# Shaping a minibinder against a bacterial major royal jelly family protein

Let's begin with a threonine. It sat beside an arginine in one of the target's strands, offering a hydroxyl, a methyl group and its backbone to an approaching partner. The target was a bacterial protein of the major royal jelly family, or possibly one domain of it, and the partner was a 94-residue minibinder.

The target sequence: MVRPAGGEPTYYETGSDGIALSADGTRLYYCPLSSRRLHSVSTDALADPDATDAEVAATVEDLGFKPMADGLESDDKGRLYGGDLEHNTIWRRSPNGTYRTLAQGRDLLWVDTLSVASDRHLYAIANQLNRLSPFHEGKDLRRKPYLLVRLPIDAGPVRLV

The starting binder: MSELDFLLNDIGDDPDVDDLSDLSPDAVYVIYTDPNGKEYRRRFPLLEIIRGNPTPEQQAAAREDHRQELIEFAQAQAAALGFTVRILGDFDRR

Every structure and binding effect here was computed rather than measured.

That threonine was the target's T101, and its neighbour was R100. The binder's first helix lay along them, its third strand paired with target L148 and R150, and its second helix covered target Q104 to D107. Substitutions were always in the binder, and each mutant was built on the best design so far, which I'll call the template.

## D10→L + D22→N

With D10→L + D22→N, the binder was predicted to rank above the starting design. In the first helix, D10 had hydrogen-bonded to the side chain and backbone of target T101, whereas leucine simply rested against it. The helix also picked up contacts with target H87 and Y99, which may have compensated. Loop position 22 had no lasting contact either way. Both substitutions entered the template.

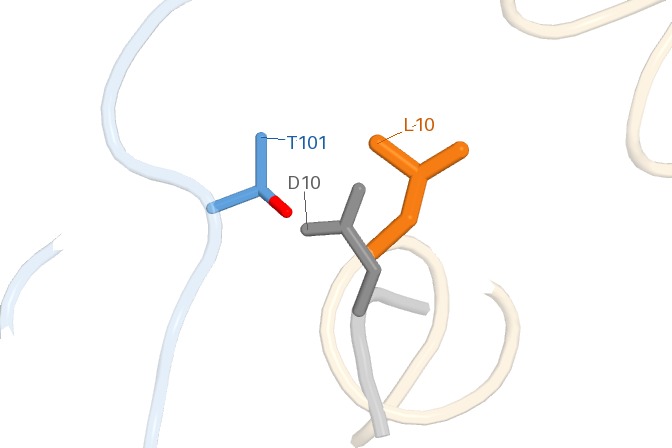
D10→L beside target T101, with the old binder overlaid on the new pose, the old side chain gray, the new one orange and the target blue. Here and below, any dashes link polar atoms that lie close in one sampled model; the text follows the consensus of the predictions, so the two can differ.

## D13→I + R42→N + E69→W

Introducing D13→I + R42→N + E69→W lowered predicted binding. Position 13 lost its backbone hydrogen bond to target R100, and position 42, in the second strand, lost its bond to the T101 backbone. In the second helix, tryptophan lay against target A103 and Q104, giving up glutamate's salt bridge with R106. The combined loss of polar contacts was a plausible cause.

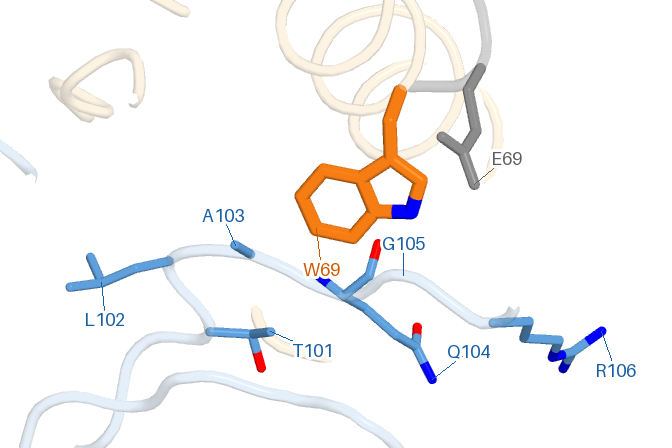
E69→W with target T101 through R106.

## L10→R + E48→A

For L10→R + E48→A, the computed verdict was a severely impaired binder. The mutant could not be placed reliably on the target, so I can only speculate. Arginine brought a long, positive side chain near target R100, while alanine removed the third strand's means of forming a salt bridge with target R150.

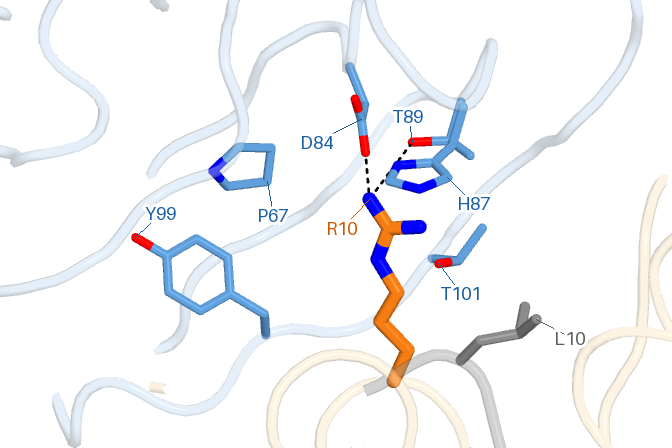
L10→R with target P67, D84, H87, T89, Y99 and T101.

## L10→D + R43→I + H66→N

The predicted consequence of L10→D + R43→I + H66→N was stronger binding. Aspartate recovered both hydrogen bonds to target T101 and added a backbone bond to R100. Position 43 stayed out of steady contact, and N66 bonded to the target's Q104 backbone just as histidine had. Notice that leaving aspartate and returning to it both accompanied gains, so the partner substitutions may have mattered. This mutant became the template.

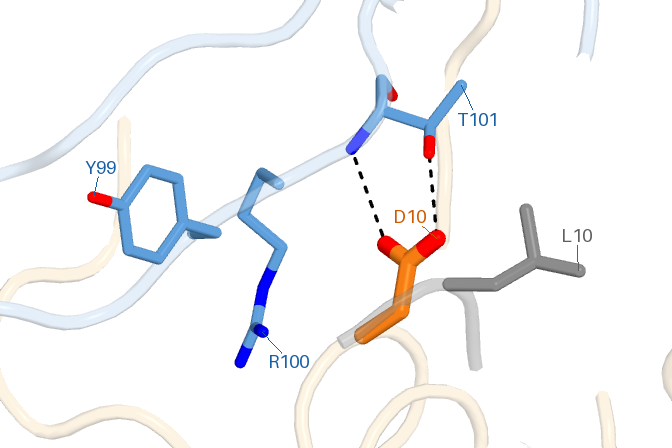
L10→D with target Y99, R100 and T101, the old binder overlaid on the new pose.

## N9→K + G52→P

N9→K + G52→P strengthened modelled binding. Lysine, in the first helix, only grazed target Y99, where asparagine had made a backbone bond to R100. Proline gave the loop after the third strand a new contact with target K144. It may also have stiffened that loop, although the pair was never separated. Both were carried forward.

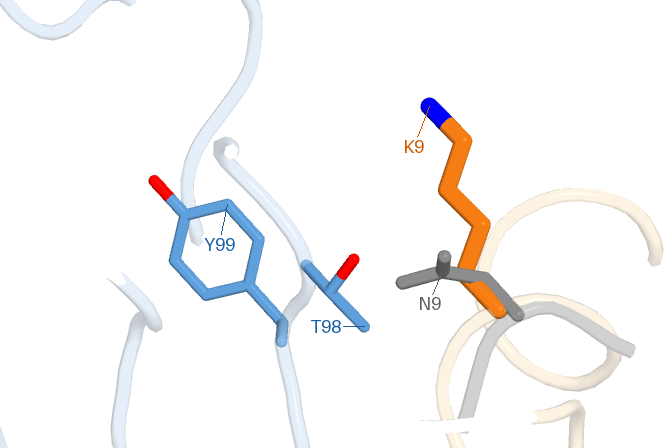
N9→K near target T98 and Y99.

## E48→D + I50→L

With E48→D + I50→L, the binder likely ranked alongside the template, which stayed in place. Aspartate kept the salt bridge and backbone pairing with target R150. Leucine kept the pairing with L148, lay against L148 and R150, and reached Y123. Preserving charge and hydrophobic character apparently sufficed.

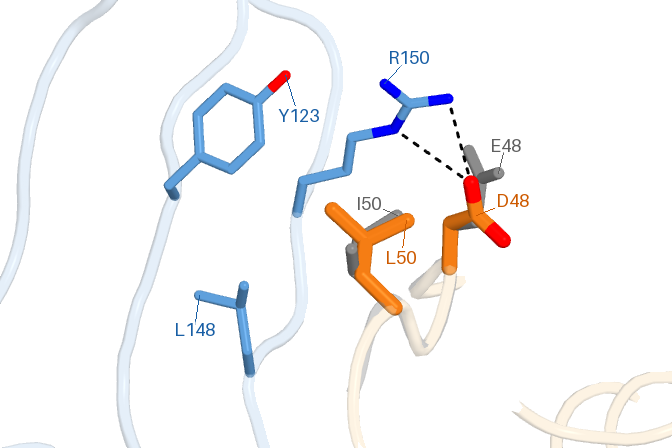
E48→D and I50→L with target Y123, L148 and R150.

## V17→A + E48→I

Introducing V17→A + E48→I reduced expected binding. Loop position 17 was marginal before and after. Isoleucine still paired with target R150 and leaned on it, but could form no salt bridge. Farther along the strand, binder R51 lost its backbone pairing with target L148, suggesting a fraying sheet.

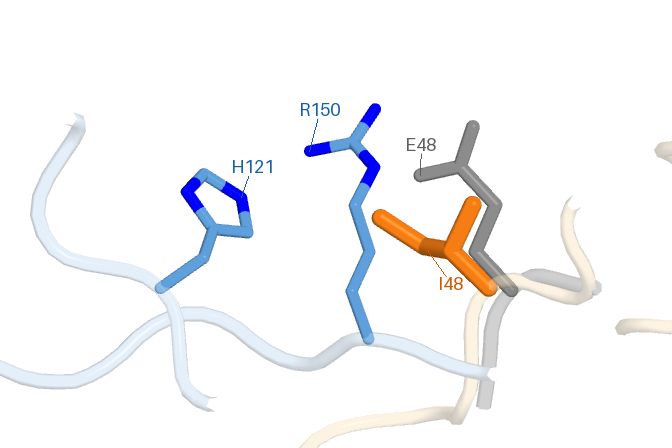
E48→I with target H121 and R150.

## D18→E + F44→L

The prediction for D18→E + F44→L was a much poorer binder. Loop residue D18 had formed a salt bridge with target R92, but glutamate found no steady partner. In the second strand, F44 had rested on target T101, which the smaller leucine hardly reached. Binder R51 again came unpaired.

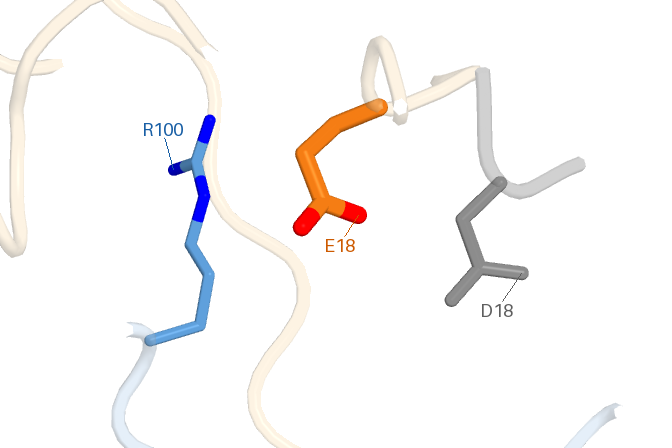
D18→E near target R100, the old binder overlaid on the new pose.

## V17→E + E48→A + E69→R

The modelled result of V17→E + E48→A + E69→R was preserved binding, and the template was retained. Alanine kept only the backbone pairing with target R150, and R69 put a positive charge beside target R106. Two salt bridges were gone, but E17 made new ones with target R92 and R100. I would infer that acid placed near those arginines offset the losses.

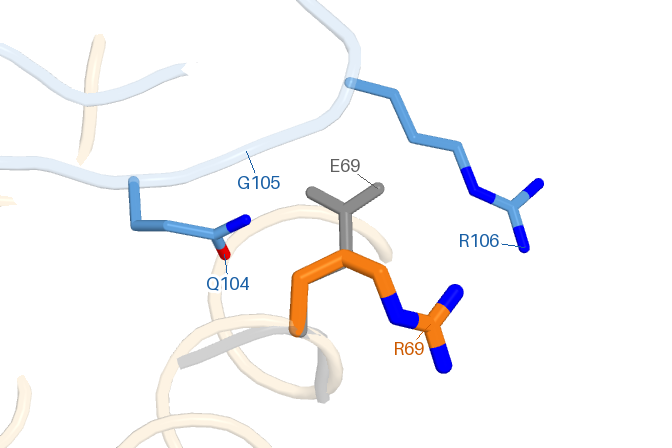
E69→R with target Q104, G105 and R106.

## K9→L + E48→A + E69→A

K9→L + E48→A + E69→A sharply weakened predicted binding. The same bridges to target R150 and R106 disappeared, this time with no replacement, which supported the idea of compensation in the previous mutant. A69 rested on target Q104, L9 had no persistent contact, and binder D10 lost a hydrogen bond to T101.

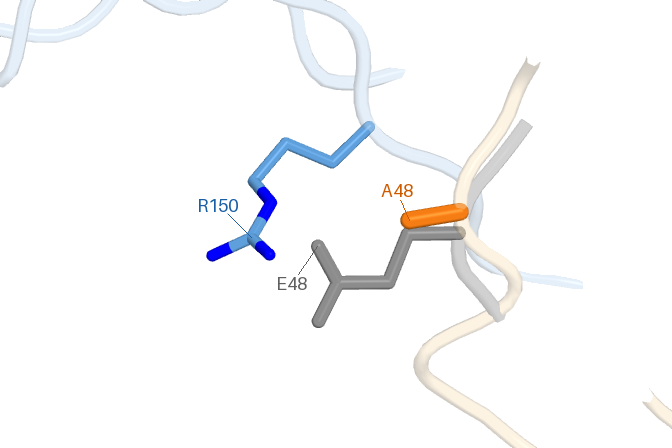
E48→A beside target R150.

## L23→R + L47→Q

With L23→R + L47→Q, the binder was expected to rank far below the template. Both loop leucines had made nonpolar contacts, L23 with target P152 and L47 with target L108. Arginine held on to nothing, and glutamine hydrogen-bonded to target D107 instead. That bond was probably poor payment for the lost hydrophobic packing, and binder R51 also let go of L148.

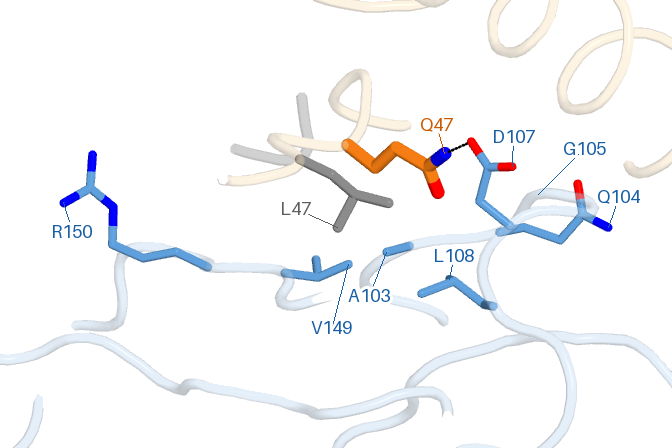
L47→Q with target A103, Q104, G105, D107, L108, V149 and R150.

## D18→N + E69→S

Introducing D18→N + E69→S left predicted binding about level, so the template stood. Asparagine gave up the bridge to target R92. Serine hydrogen-bonded to target Q104 and still touched R106, while binder E72 took over the salt bridge. Neither original acid seemed indispensable, at least with a neighbour standing in for E69.

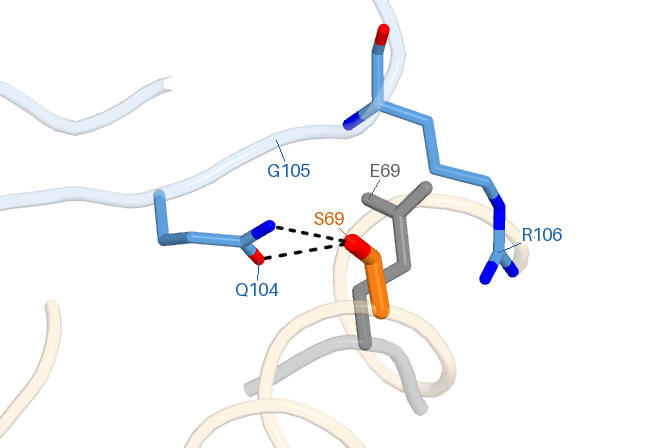
E69→S with target Q104, G105 and R106.

## P15→Q + F44→I

For P15→Q + F44→I, the computed verdict was an impaired binder. Loop position 15 lost only a glancing contact with target N96. Isoleucine left target T101 and merely brushed L102 and A103, and binder R51 came unpaired. Once more, a smaller aliphatic side chain did not reproduce the phenylalanine's contact.

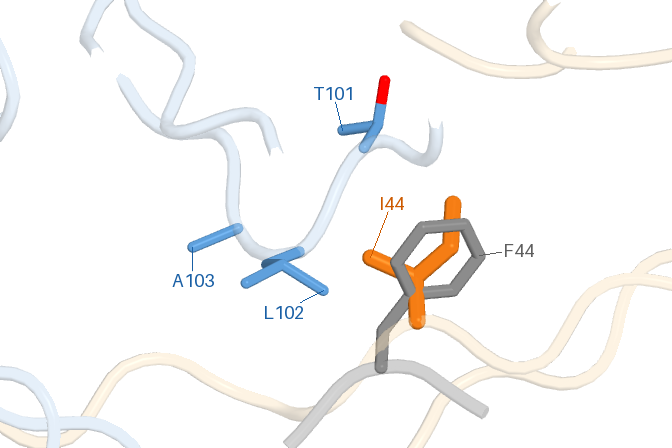
F44→I with target T101, L102 and A103.

## F44→Y + F73→M

The predicted consequence of F44→Y + F73→M was much weaker binding. Yet tyrosine still lay on target T101, and methionine, in the second helix, still covered T101 and Q104. Those contacts did not explain the drop. Binder R51 lost its pairing, so perhaps the added hydroxyl or the missing ring disturbed the overall fit.

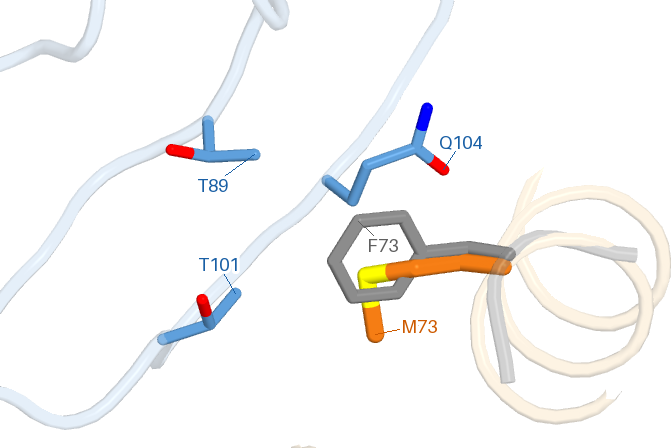
F73→M with target T89, T101 and Q104.

## D18→P + D65→E

D18→P + D65→E weakened modelled binding. E65 gained a salt bridge from the second helix to target R106, while proline lost the one to R92 and binder R51 slipped from L148. Since the asparagine mutant had shed the R92 bridge without a net cost, proline's constraint on the loop was one possible explanation.

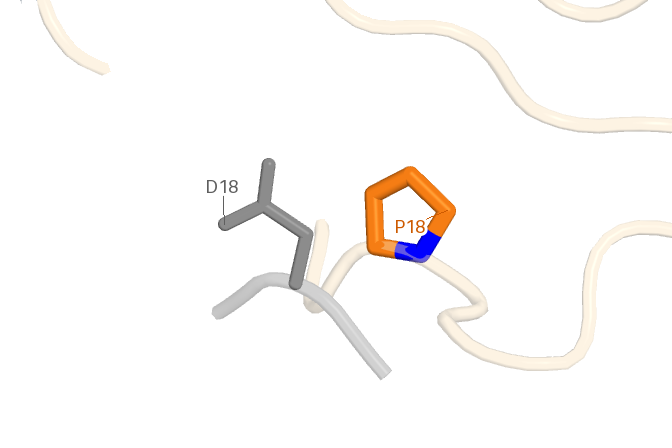
D18→P, with the old binder overlaid on the new pose and no target residue near enough to draw.

## D10→Q + D14→H

With D10→Q + D14→H, the binder likely ranked level with the template and did not replace it. Glutamine kept both hydrogen bonds to target T101, so that job evidently needed no charge. Histidine surrendered the loop's D14 bridges to target R92 and R100 and its bond to S94, at surprisingly little apparent cost.

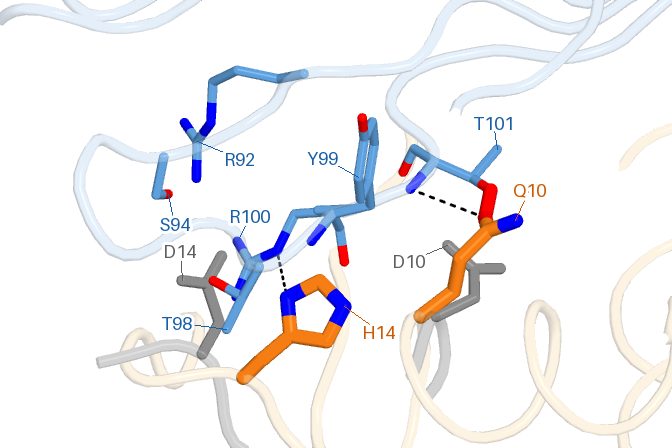
D10→Q and D14→H with target R92, S94 and T98 through T101.

## D16→E + E48→M

Introducing D16→E + E48→M greatly lowered predicted binding. In the loop, E16 kept aspartate's salt bridge with target R79 and hydrogen bond to S94. Methionine lay along target R150 without balancing its charge, binder R51 came unpaired, and P45 left target P152. Position 48 looked the likelier culprit.

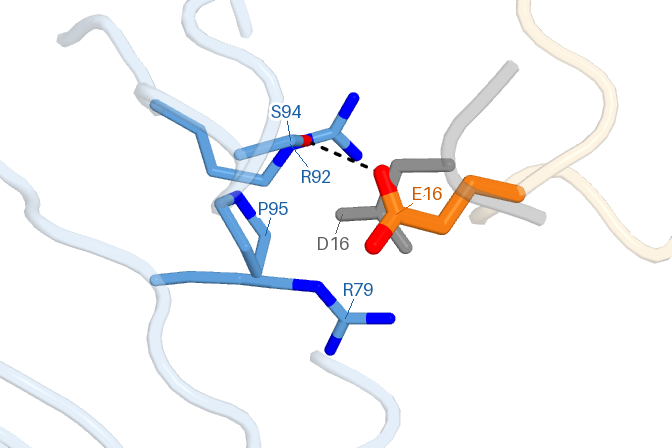
D16→E with target R79, R92, S94 and P95.

## G12→A + D16→E

The computed verdict on G12→A + D16→E was an improved binder. This time E16 traded target R79 and S94 for a backbone hydrogen bond to R100. A12 made no steady contact, though alanine generally stabilizes a helix better than glycine. Near the start of that helix, binder E3 gained a salt bridge with target R36 and contacts with P67 and M68. The helix may have seated better, but neither substitution was tested alone. Both were kept.

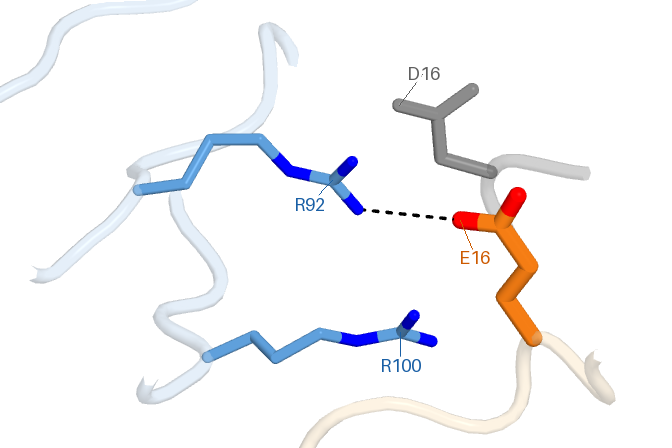
D16→E with target R92 and R100, the old binder overlaid on the new pose.

## The resulting complex

That last mutant was the best overall, predicted to bind far better than the starting design and with a confidently modelled interface. It carried N9→K + G12→A + D16→E + D22→N + R43→I + G52→P + H66→N.

Its sequence: MSELDFLLKDIADDPEVDDLSNLSPDAVYVIYTDPNGKEYRRIFPLLEIIRPNPTPEQQAAAREDNRQELIEFAQAQAAALGFTVRILGDFDRR

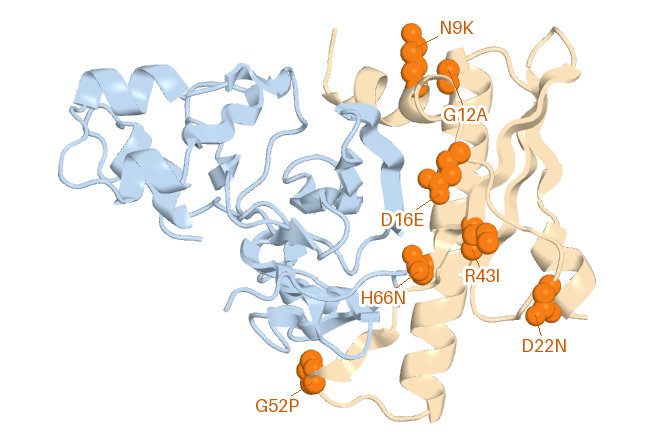
The whole final complex, with the target pale blue, the binder pale orange and the side chains that differed from the start as orange spheres.

## What this target wanted

Back, then, to target T101. The predictions favored surrounding it with phenylalanines at binder positions 44 and 73, plus aspartate or glutamine at 10 for hydrogen bonding, although leucine was also accommodated there. Every mutant that replaced either phenylalanine fared worse, always alongside another substitution.

They also favored a third strand paired with target L148 and R150, with an acid at 48 and isoleucine or leucine at 50. Every mutant in which binder R51 came unpaired ranked lower. Leucines at 23 and 47 suited the nonpolar surfaces of target P152 and L108, and in the final model the first helix added F6 against target F65, P67 and Y99.

Finally, the predictions favored acids facing the target's arginines, with some freedom over which binder residue supplied them: the loop from 14 to 18 for R92 and R100, and 69 or a neighbour for R106. They argued against removing the acid at 48 without compensation, making those leucines polar and, more tentatively, putting arginine at 10.